# Fitting a helical minibinder to FAM136A

The binding site on FAM136A poses a problem of mixed chemistry. Its helices display aliphatic and aromatic side chains among glutamines and acidic residues, so a binder must cover nonpolar surface without stranding polar groups away from water or a hydrogen-bonding partner.

Target sequence: MAEAQQSRMQEAIDSMVQGLERENIRKMQGNMFRCSADCCENDMASMQQVHHCIERCHAPLAQAQAVVTKELERFQDRLARCTMHCNDKAKDSLDSGSKEQQVKQQLESCVTKCVDDHVHLIPSMTKKMKETLAAIAQ

Starting binder, 83 residues: SLAGKAQAKLLLSMLKVVAPGLRGGDEEAKEELEEEIEEFEEVAESDDEEEVEEAVEELRELYEKYSKIFIQYLAYKKWKKNQ

Backbone model:
């Protein structure tokens, strides 16, 4: 994948991560800390009961991290399959006798479209992740 | 990988929120953590996939460590106010 296309994708993902942290993760992290501190105020609880209480307070943030990780892995896999299909088509064209320069141009166009299509999916993927994170926070 | 770099950057952002409030005024310890964060920020931009994956694992351990310290500190402060 051309370096320019890789940089476009990385910048888009970086922006998405910053937005998720600022709008959702930071609030969930604060809630987790407040919940955890409240667990410690129960003078009648055993140390084991306090630890279980704190673990429950961490569950929403852990779930949010898992959602973000799974969605990014799925997105990365989709992009990889798109570019692998481009490579397969380029190999088929070479095997059929097409000229190398023409095949290179077709491959580059195919990969550029993969990146364009997937960069354009990031806003909707981000929106869905934010909706899921908001649901977890309730 | 895109996923690995994103995971590292999210963990770094979460750690930056936790770190300044957790140290309670121990300036030397705060500076050491801030130096670690800066080092991992550079690794999070690496094209070496193994280096990024190792960084994610280390960042998770750091976050767990400092989150527990911060929670213990908050519990102690609430306990002191109730004395």
């Amino acid at each position: 994948m051309a370096e320019a296309q890789q940089s476009r994708m990385q910048e888009a993902i970086d922006s998405m991560v910053q937005g998720l942290e600022r709008e959702n993760i930071r609030k969930m992290q604060g809630n987790m800390f407040r919940c955890s501190a409240d667990c410690c105020e129960n003078d009648m609880a055993s140390m084991q009961q306090v630890h279980h209480c704190i673990e429950r307070c961490h569950a929403p943030l852990a779930q949010a991290q898992a959602v973000v990780t799974k969605e990014l892995e799925r997105f990365q896999d989709r992009l990889a399959r798109c570019t692998m299909h481009c490579n397969d088509k380029a190999k088929d064209s070479l095997d059929s006798g097409s000229k190398e320069q023409q095949v290179k141009q077709q491959l580059e166009s195919c990969v550029t479209k993969c990146v364009d299509d997937h960069v354009h999916l990031i806003p909707s993927m981000t929106k869905k992740m934010k909706e899921t994170l908001a649901a977890i926070a309730q | 990988s895109l996923a690995g770099k994103a995971q590292a950057k999210l963990l770094l952002s979460m750690l930056k929120v936790v770190a300044p409030g957790l140290r309670g005024g121990d300036e030397e310890a705060k500076e050491e953590l801030e130096e670690e964060i800066e080092e991992f920020e550079e690794v999070a931009e690496s094209d070496d996939e193994e280096e990024v994956e190792e960084a994610v694992e280390e960042l998770r351990e750091l976050y767990e460590k400092y989150s527990k310290i911060f929670i213990q500190y908050l519990a102690y402060k609430k306990w002191k106010k109730n004395q």

All structures and binding outcomes here, however plausible, are computed rather than measured. Each mutant is built from and compared with the template, the best design so far.

## 1. K9I

Binder K9, in helix 1, lies against target D14 and forms a salt bridge with it. The K9I mutant is predicted to bind the target worse and is set aside. Its bound structure is uncertain, but isoleucine cannot pair with a carboxylate, so the missing charge is a likely cause.

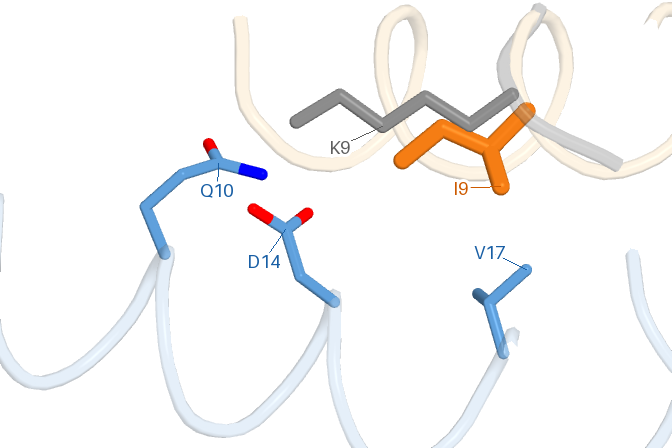
K9I overlaid on the template's pose near target Q10, D14 and V17, with the old side chain gray, the new one orange and target residues blue. Here and below, any dashes link polar atoms that lie close in one sampled model; only those that persist from model to model count as bonds in the text.

## 2. L10H

Binder L10, in helix 1, packs against target V17, E21 and I25. In silico, the affinity of L10H declines relative to the template, so leucine stays. No reliable pose emerges. A polar imidazole probably makes a poorer partner for the two aliphatic target residues.

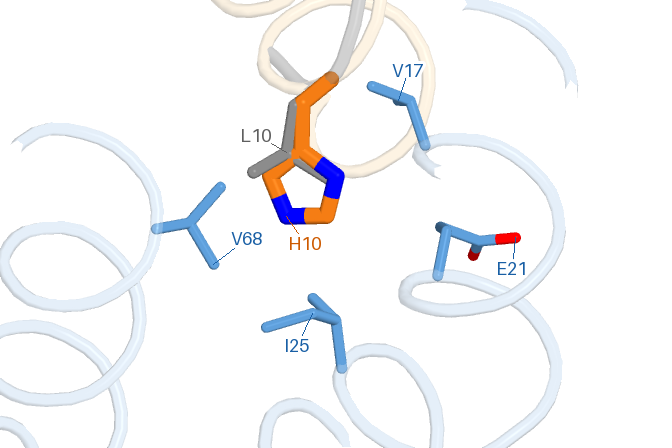
L10H overlaid on the template's pose beside target V17, E21, I25 and V68.

## 3. A3H/A75M

Binder A3, in helix 1, touches target L72 and E73 and has a backbone hydrogen bond with Q76. Binder A75, in helix 3, grazes target C40. Enlarging both gives a predicted loss of affinity, and neither substitution is kept. The mutant cannot be placed with confidence. Crowding is plausible, but either position could be responsible.

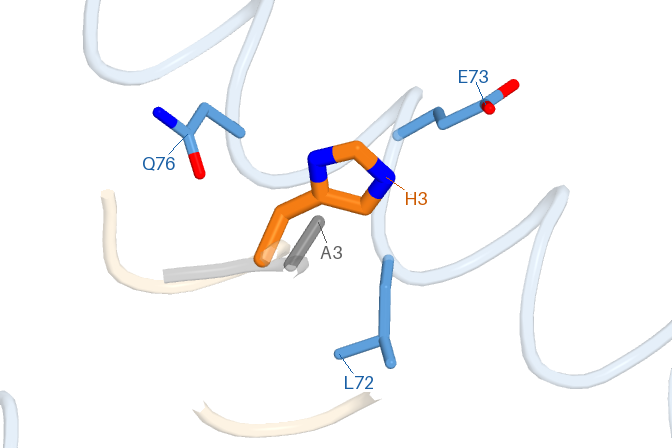
A3H with target L72, E73 and Q76.

## 4. Y63F

Binder Y63, in helix 3, rests on target Q29 and hydrogen-bonds to it. Y63F removes only the hydroxyl. Computed affinity for the target worsens, and tyrosine is retained. Although the new contacts are uncertain, so small a change suggests that the hydroxyl's hydrogen bond matters.

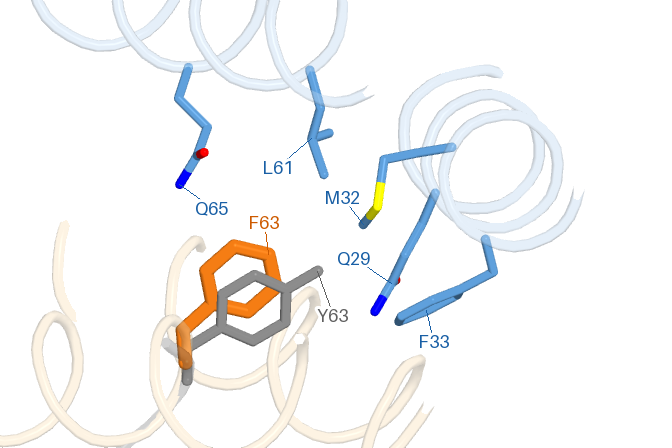
Y63F overlaid on the template's pose among target Q29, M32, F33, L61 and Q65.

## 5. S1Q/S67N

Binder S1, at the amino terminus, brushes target Q76, while binder S67, in helix 3, meets target F33. Introduced together, S1Q/S67N leave predicted affinity roughly conserved, and the template stands.

Q1 makes a backbone hydrogen bond with target Q76, and N67 hydrogen-bonds to target H58. Nearby packing also shifts: target F33 gains binder V17 but loses binder V18 and I71. Gains and losses may cancel.

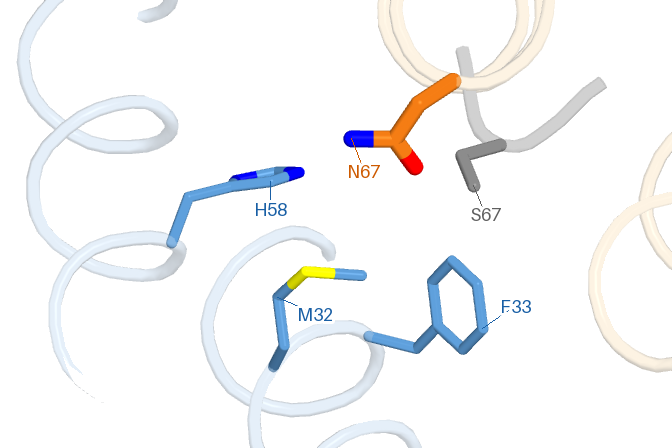
S67N with target M32, F33 and H58.

## 6. L74S

Binder L74, in helix 3, makes only glancing contact with target F33 and A37. The L74S mutant is expected to bind worse and is dropped. It has no dependable pose, and such light contacts hardly explain the loss. Serine may destabilize the helix or remove support from neighboring side chains.

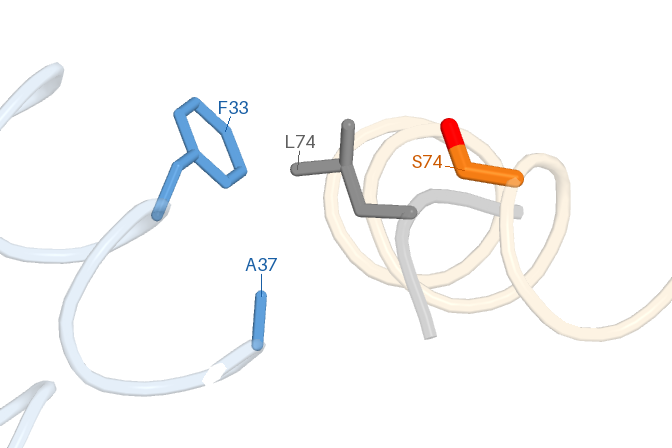
L74S overlaid on the template's pose near target F33 and A37.

## 7. S13L/V17T

In helix 1, binder S13 touches target E21, and binder V17 touches target Q29. In silico, the affinity of S13L/V17T improves greatly, and this mutant becomes the template.

L13 spans target Q18 and E21, while T17 stays against target Q29. Elsewhere, binder A3 gains packing with target Q76, and binder Y63 with target L61. Leucine plausibly covers the methylene groups of its polar partners and favors a helix more than serine does, while threonine may suit a neighboring amide. Neither substitution is tested alone, so the credit belongs to the pair.

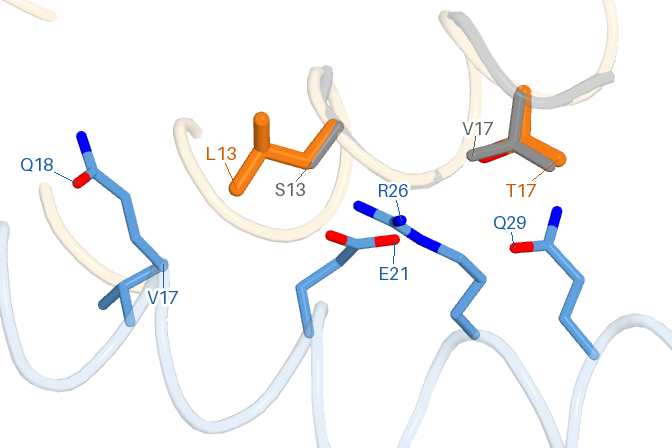
S13L/V17T with target V17, Q18, E21, R26 and Q29.

## 8. A3S

Binder A3 now sits against target L72, E73 and Q76. Adding a hydroxyl through A3S yields predicted parity in affinity, so alanine remains. Serine packs only against target L72, but the backbone hydrogen bond with target Q76 survives, and binder L2 gains contact with that glutamine. A small side chain seems sufficient here.

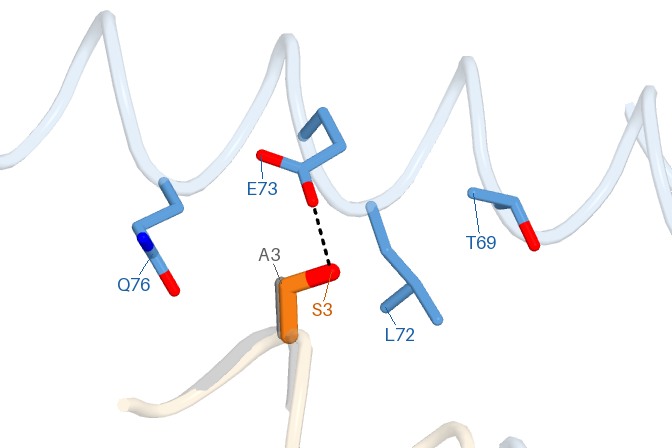
A3S with target T69, L72, E73 and Q76.

## 9. S67Y

S67Y places a large aromatic ring where the binder's serine touches target F33. Modelled affinity worsens sharply, and the substitution is discarded.

Y67 contacts target M32, F33 and H58 and hydrogen-bonds to S36, so the contacts alone do not explain the loss. Since the smaller asparagine is tolerated in S1Q/S67N, the ring may strain the fit between the helices.

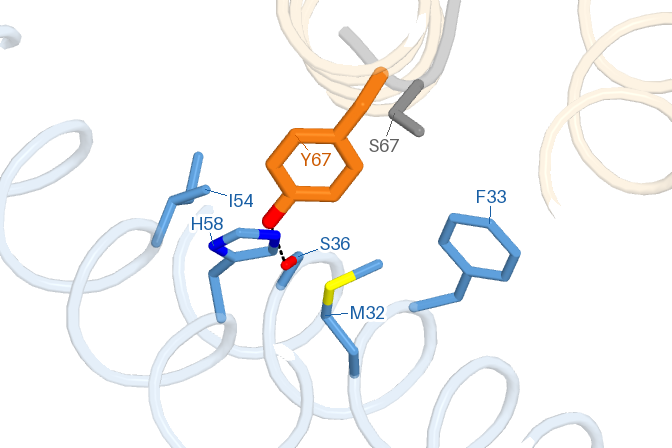
S67Y with target M32, F33, S36, I54 and H58.

## 10. F70L

Binder F70, in helix 3, also leans on target F33. Introduced into the binder, F70L improves predicted affinity and joins S13L/V17T in the template. L70 has the same partner, so no new contact accounts for the gain. A smaller aliphatic group may simply settle against the target's ring more easily.

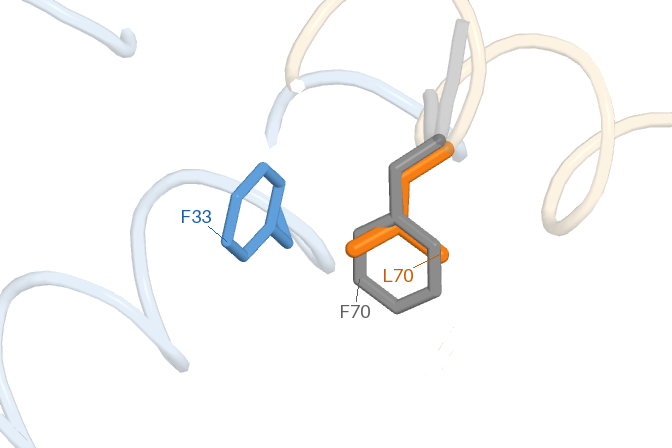
F70L beside target F33.

## 11. I71L

Binder I71, in helix 3, contacts target F33 and S36. I71L moves the side chain's branch point without changing its size. This mutant is predicted to bind far worse, and isoleucine stays.

L71 keeps target S36 and reaches A37 and I54, but leaves F33. Because the two isomers are similarly hydrophobic, shape is the likely cause.

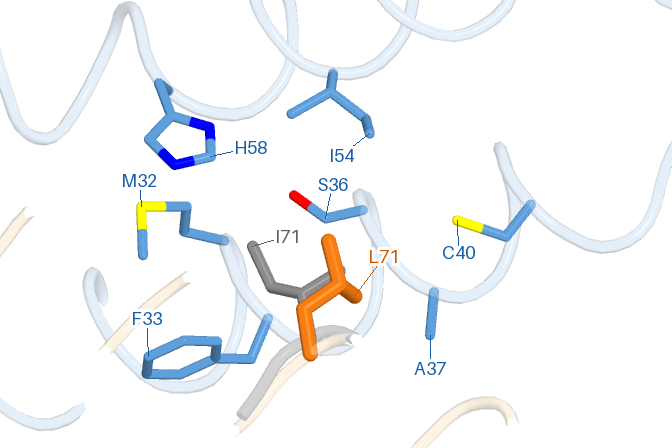
I71L with target F33, S36, A37, I54 and their neighbors.

## 12. G4A

Binder G4, in helix 1, only skims target Q76. In silico, the affinity of G4A is on par with the template, which is unchanged. A4 makes no persistent target contact, though binder S1 gains a hydrogen bond to target Q76. The added methyl group is probably too peripheral to matter.

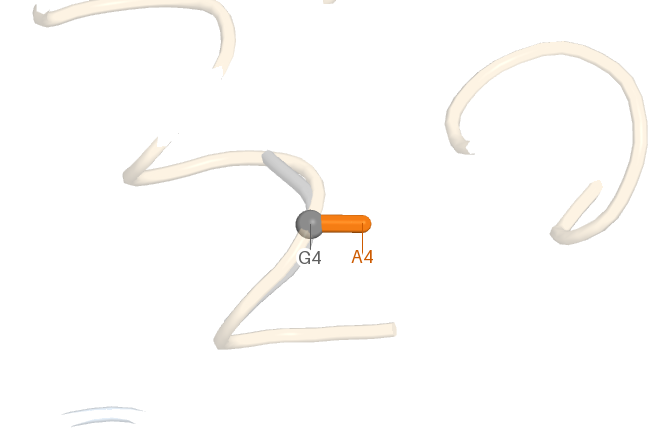
G4A, with no target residue close enough to be drawn.

## 13. Y63R

Binder Y63 now lies against target Q29, M32 and L61 and still hydrogen-bonds to Q29. Y63R brings a predicted loss of affinity and is not carried forward.

Arginine hydrogen-bonds to target Q65 instead and gives up the ring's packing, while binder T17 loses target Q29. Taken with Y63F, this suggests that the site favors a ring and a hydroxyl together.

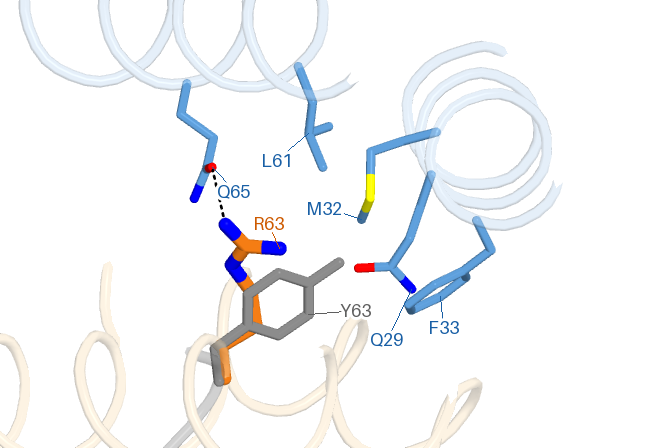
Y63R with target Q29, M32, F33, L61 and Q65.

## 14. I71Q

I71Q puts an amide where the binder's isoleucine meets target F33 and S36. Computed affinity is about maintained, and the template keeps I71.

Q71 touches target M32, F33, S36 and I54, hydrogen-bonding to S36 and the backbone of I54. These bonds may just repay the cost of removing the amide from water. Unlike leucine, glutamine preserves contact with target F33, which could explain why it is tolerated.

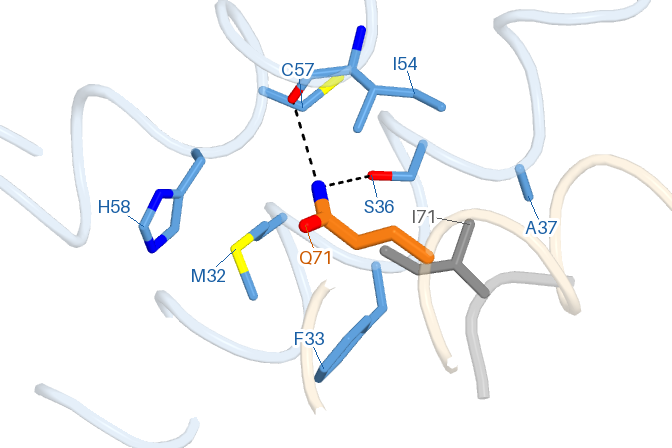
I71Q with target M32, F33, S36, I54 and their neighbors.

## 15. M14Y

Binder M14, in helix 1, nestles among target I25, L61 and Q65 and has a backbone hydrogen bond with Q29. Introduced into the binder, M14Y severely compromises predicted affinity, so methionine remains.

Tyrosine keeps these contacts, adding packing with target Q29 and a hydrogen bond to Q65. However, binder A3, A6 and Q7 lose their packing against target Q76, L72 and T69, respectively. The rigid ring may lever the start of helix 1 away from the target.

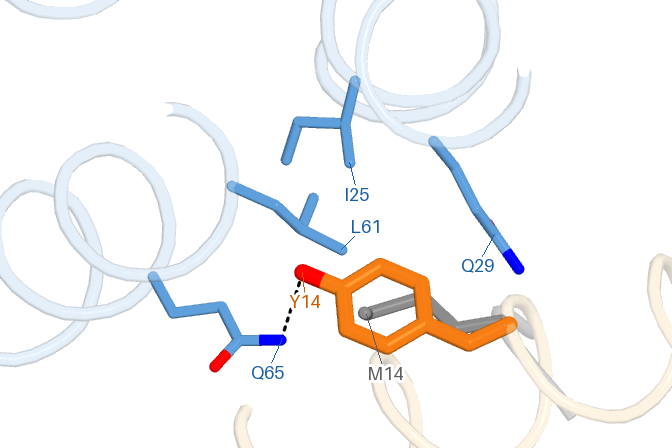
M14Y with target I25, Q29, L61 and Q65.

## 16. A3F/L10W

Binder A3 contacts target L72, E73 and Q76, and binder L10 now contacts target V17 and E21. With large aromatics at both positions, the mutant is expected to bind far worse and is rejected. No trustworthy pose is found. Excess bulk beneath helix 1 is a reasonable inference, although the two effects cannot be separated.

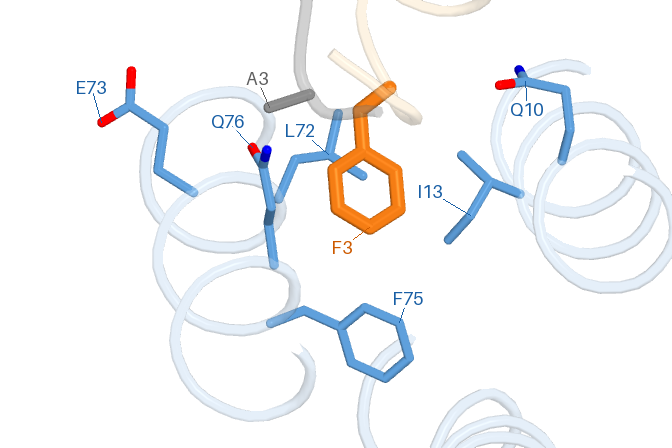
A3F with target Q10, I13, L72, E73, F75 and Q76.

## 17. L2I/K30M

Binder L2, in helix 1, packs against target M9, I13, F75 and Q76, whereas binder K30, in helix 2, has no stable target contact. In silico, the affinity of L2I/K30M is comparable to the template's, and neither substitution is adopted.

I2 packs only against target I13 but retains the backbone hydrogen bond with Q76, and binder M30 remains off the interface. The surviving contacts may be enough to hold this end of the helix.

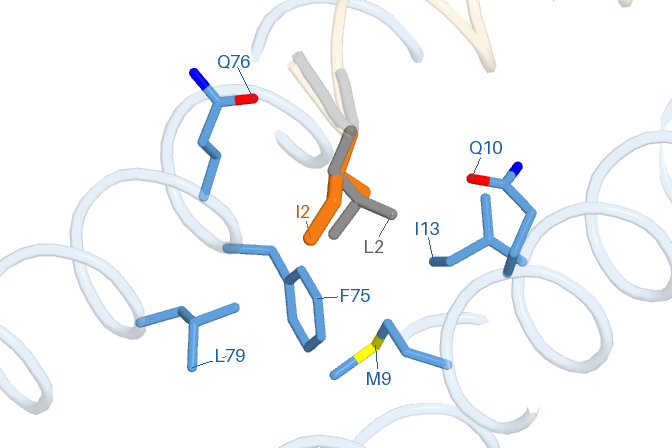
L2I with target M9, Q10, I13, F75, Q76 and L79.

## What FAM136A wants from a binder

The best design carries S13L/V17T/F70L. It has a confidently modelled interface and is predicted to bind far better than the starting binder.

Final sequence: SLAGKAQAKLLLLMLKTVAPGLRGGDEEAKEELEEEIEEFEEVAESDDEEEVEEAVEELRELYEKYSKILIQYLAYKKWKKNQ

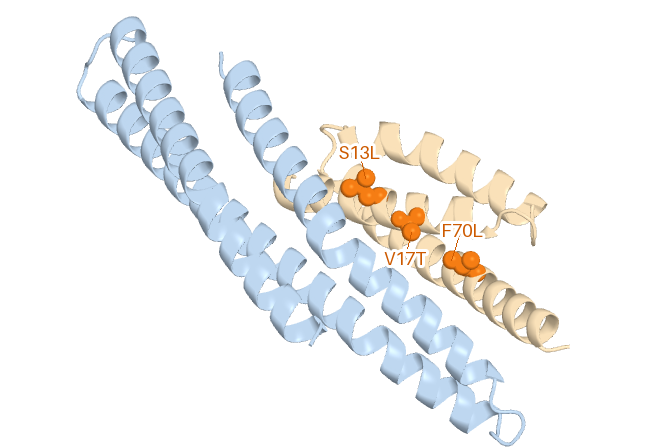
The final complex, with the target pale blue, the binder pale orange and the side chains changed by S13L/V17T/F70L as orange spheres.

Binder helices 1 and 3 carry the interface. Along helix 1, the predictions favor an aliphatic residue at position 2, a small one at 3, a positive charge at 9 opposite target D14, leucine at 10 and flexible methionine at 14. The largest predicted gain comes from pairing L13 with T17 against target Q18, E21 and Q29.

Along helix 3, they favor tyrosine at 63 for its hydrogen bond to target Q29, and a close fit around target F33: a compact residue at binder position 67, leucine at 70, and isoleucine or glutamine at 71. Binder L74 is worth keeping despite its light contact. Binder K78 forms salt bridges with target D38 and E41, though its contribution is untested.

The predictions disfavor tyrosine at binder positions 14 and 67, histidine at 10, leucine at 71, and large aromatics at 3 and 10 together. On this surface, they favor side chains that fit the available space over those that merely touch more of the target.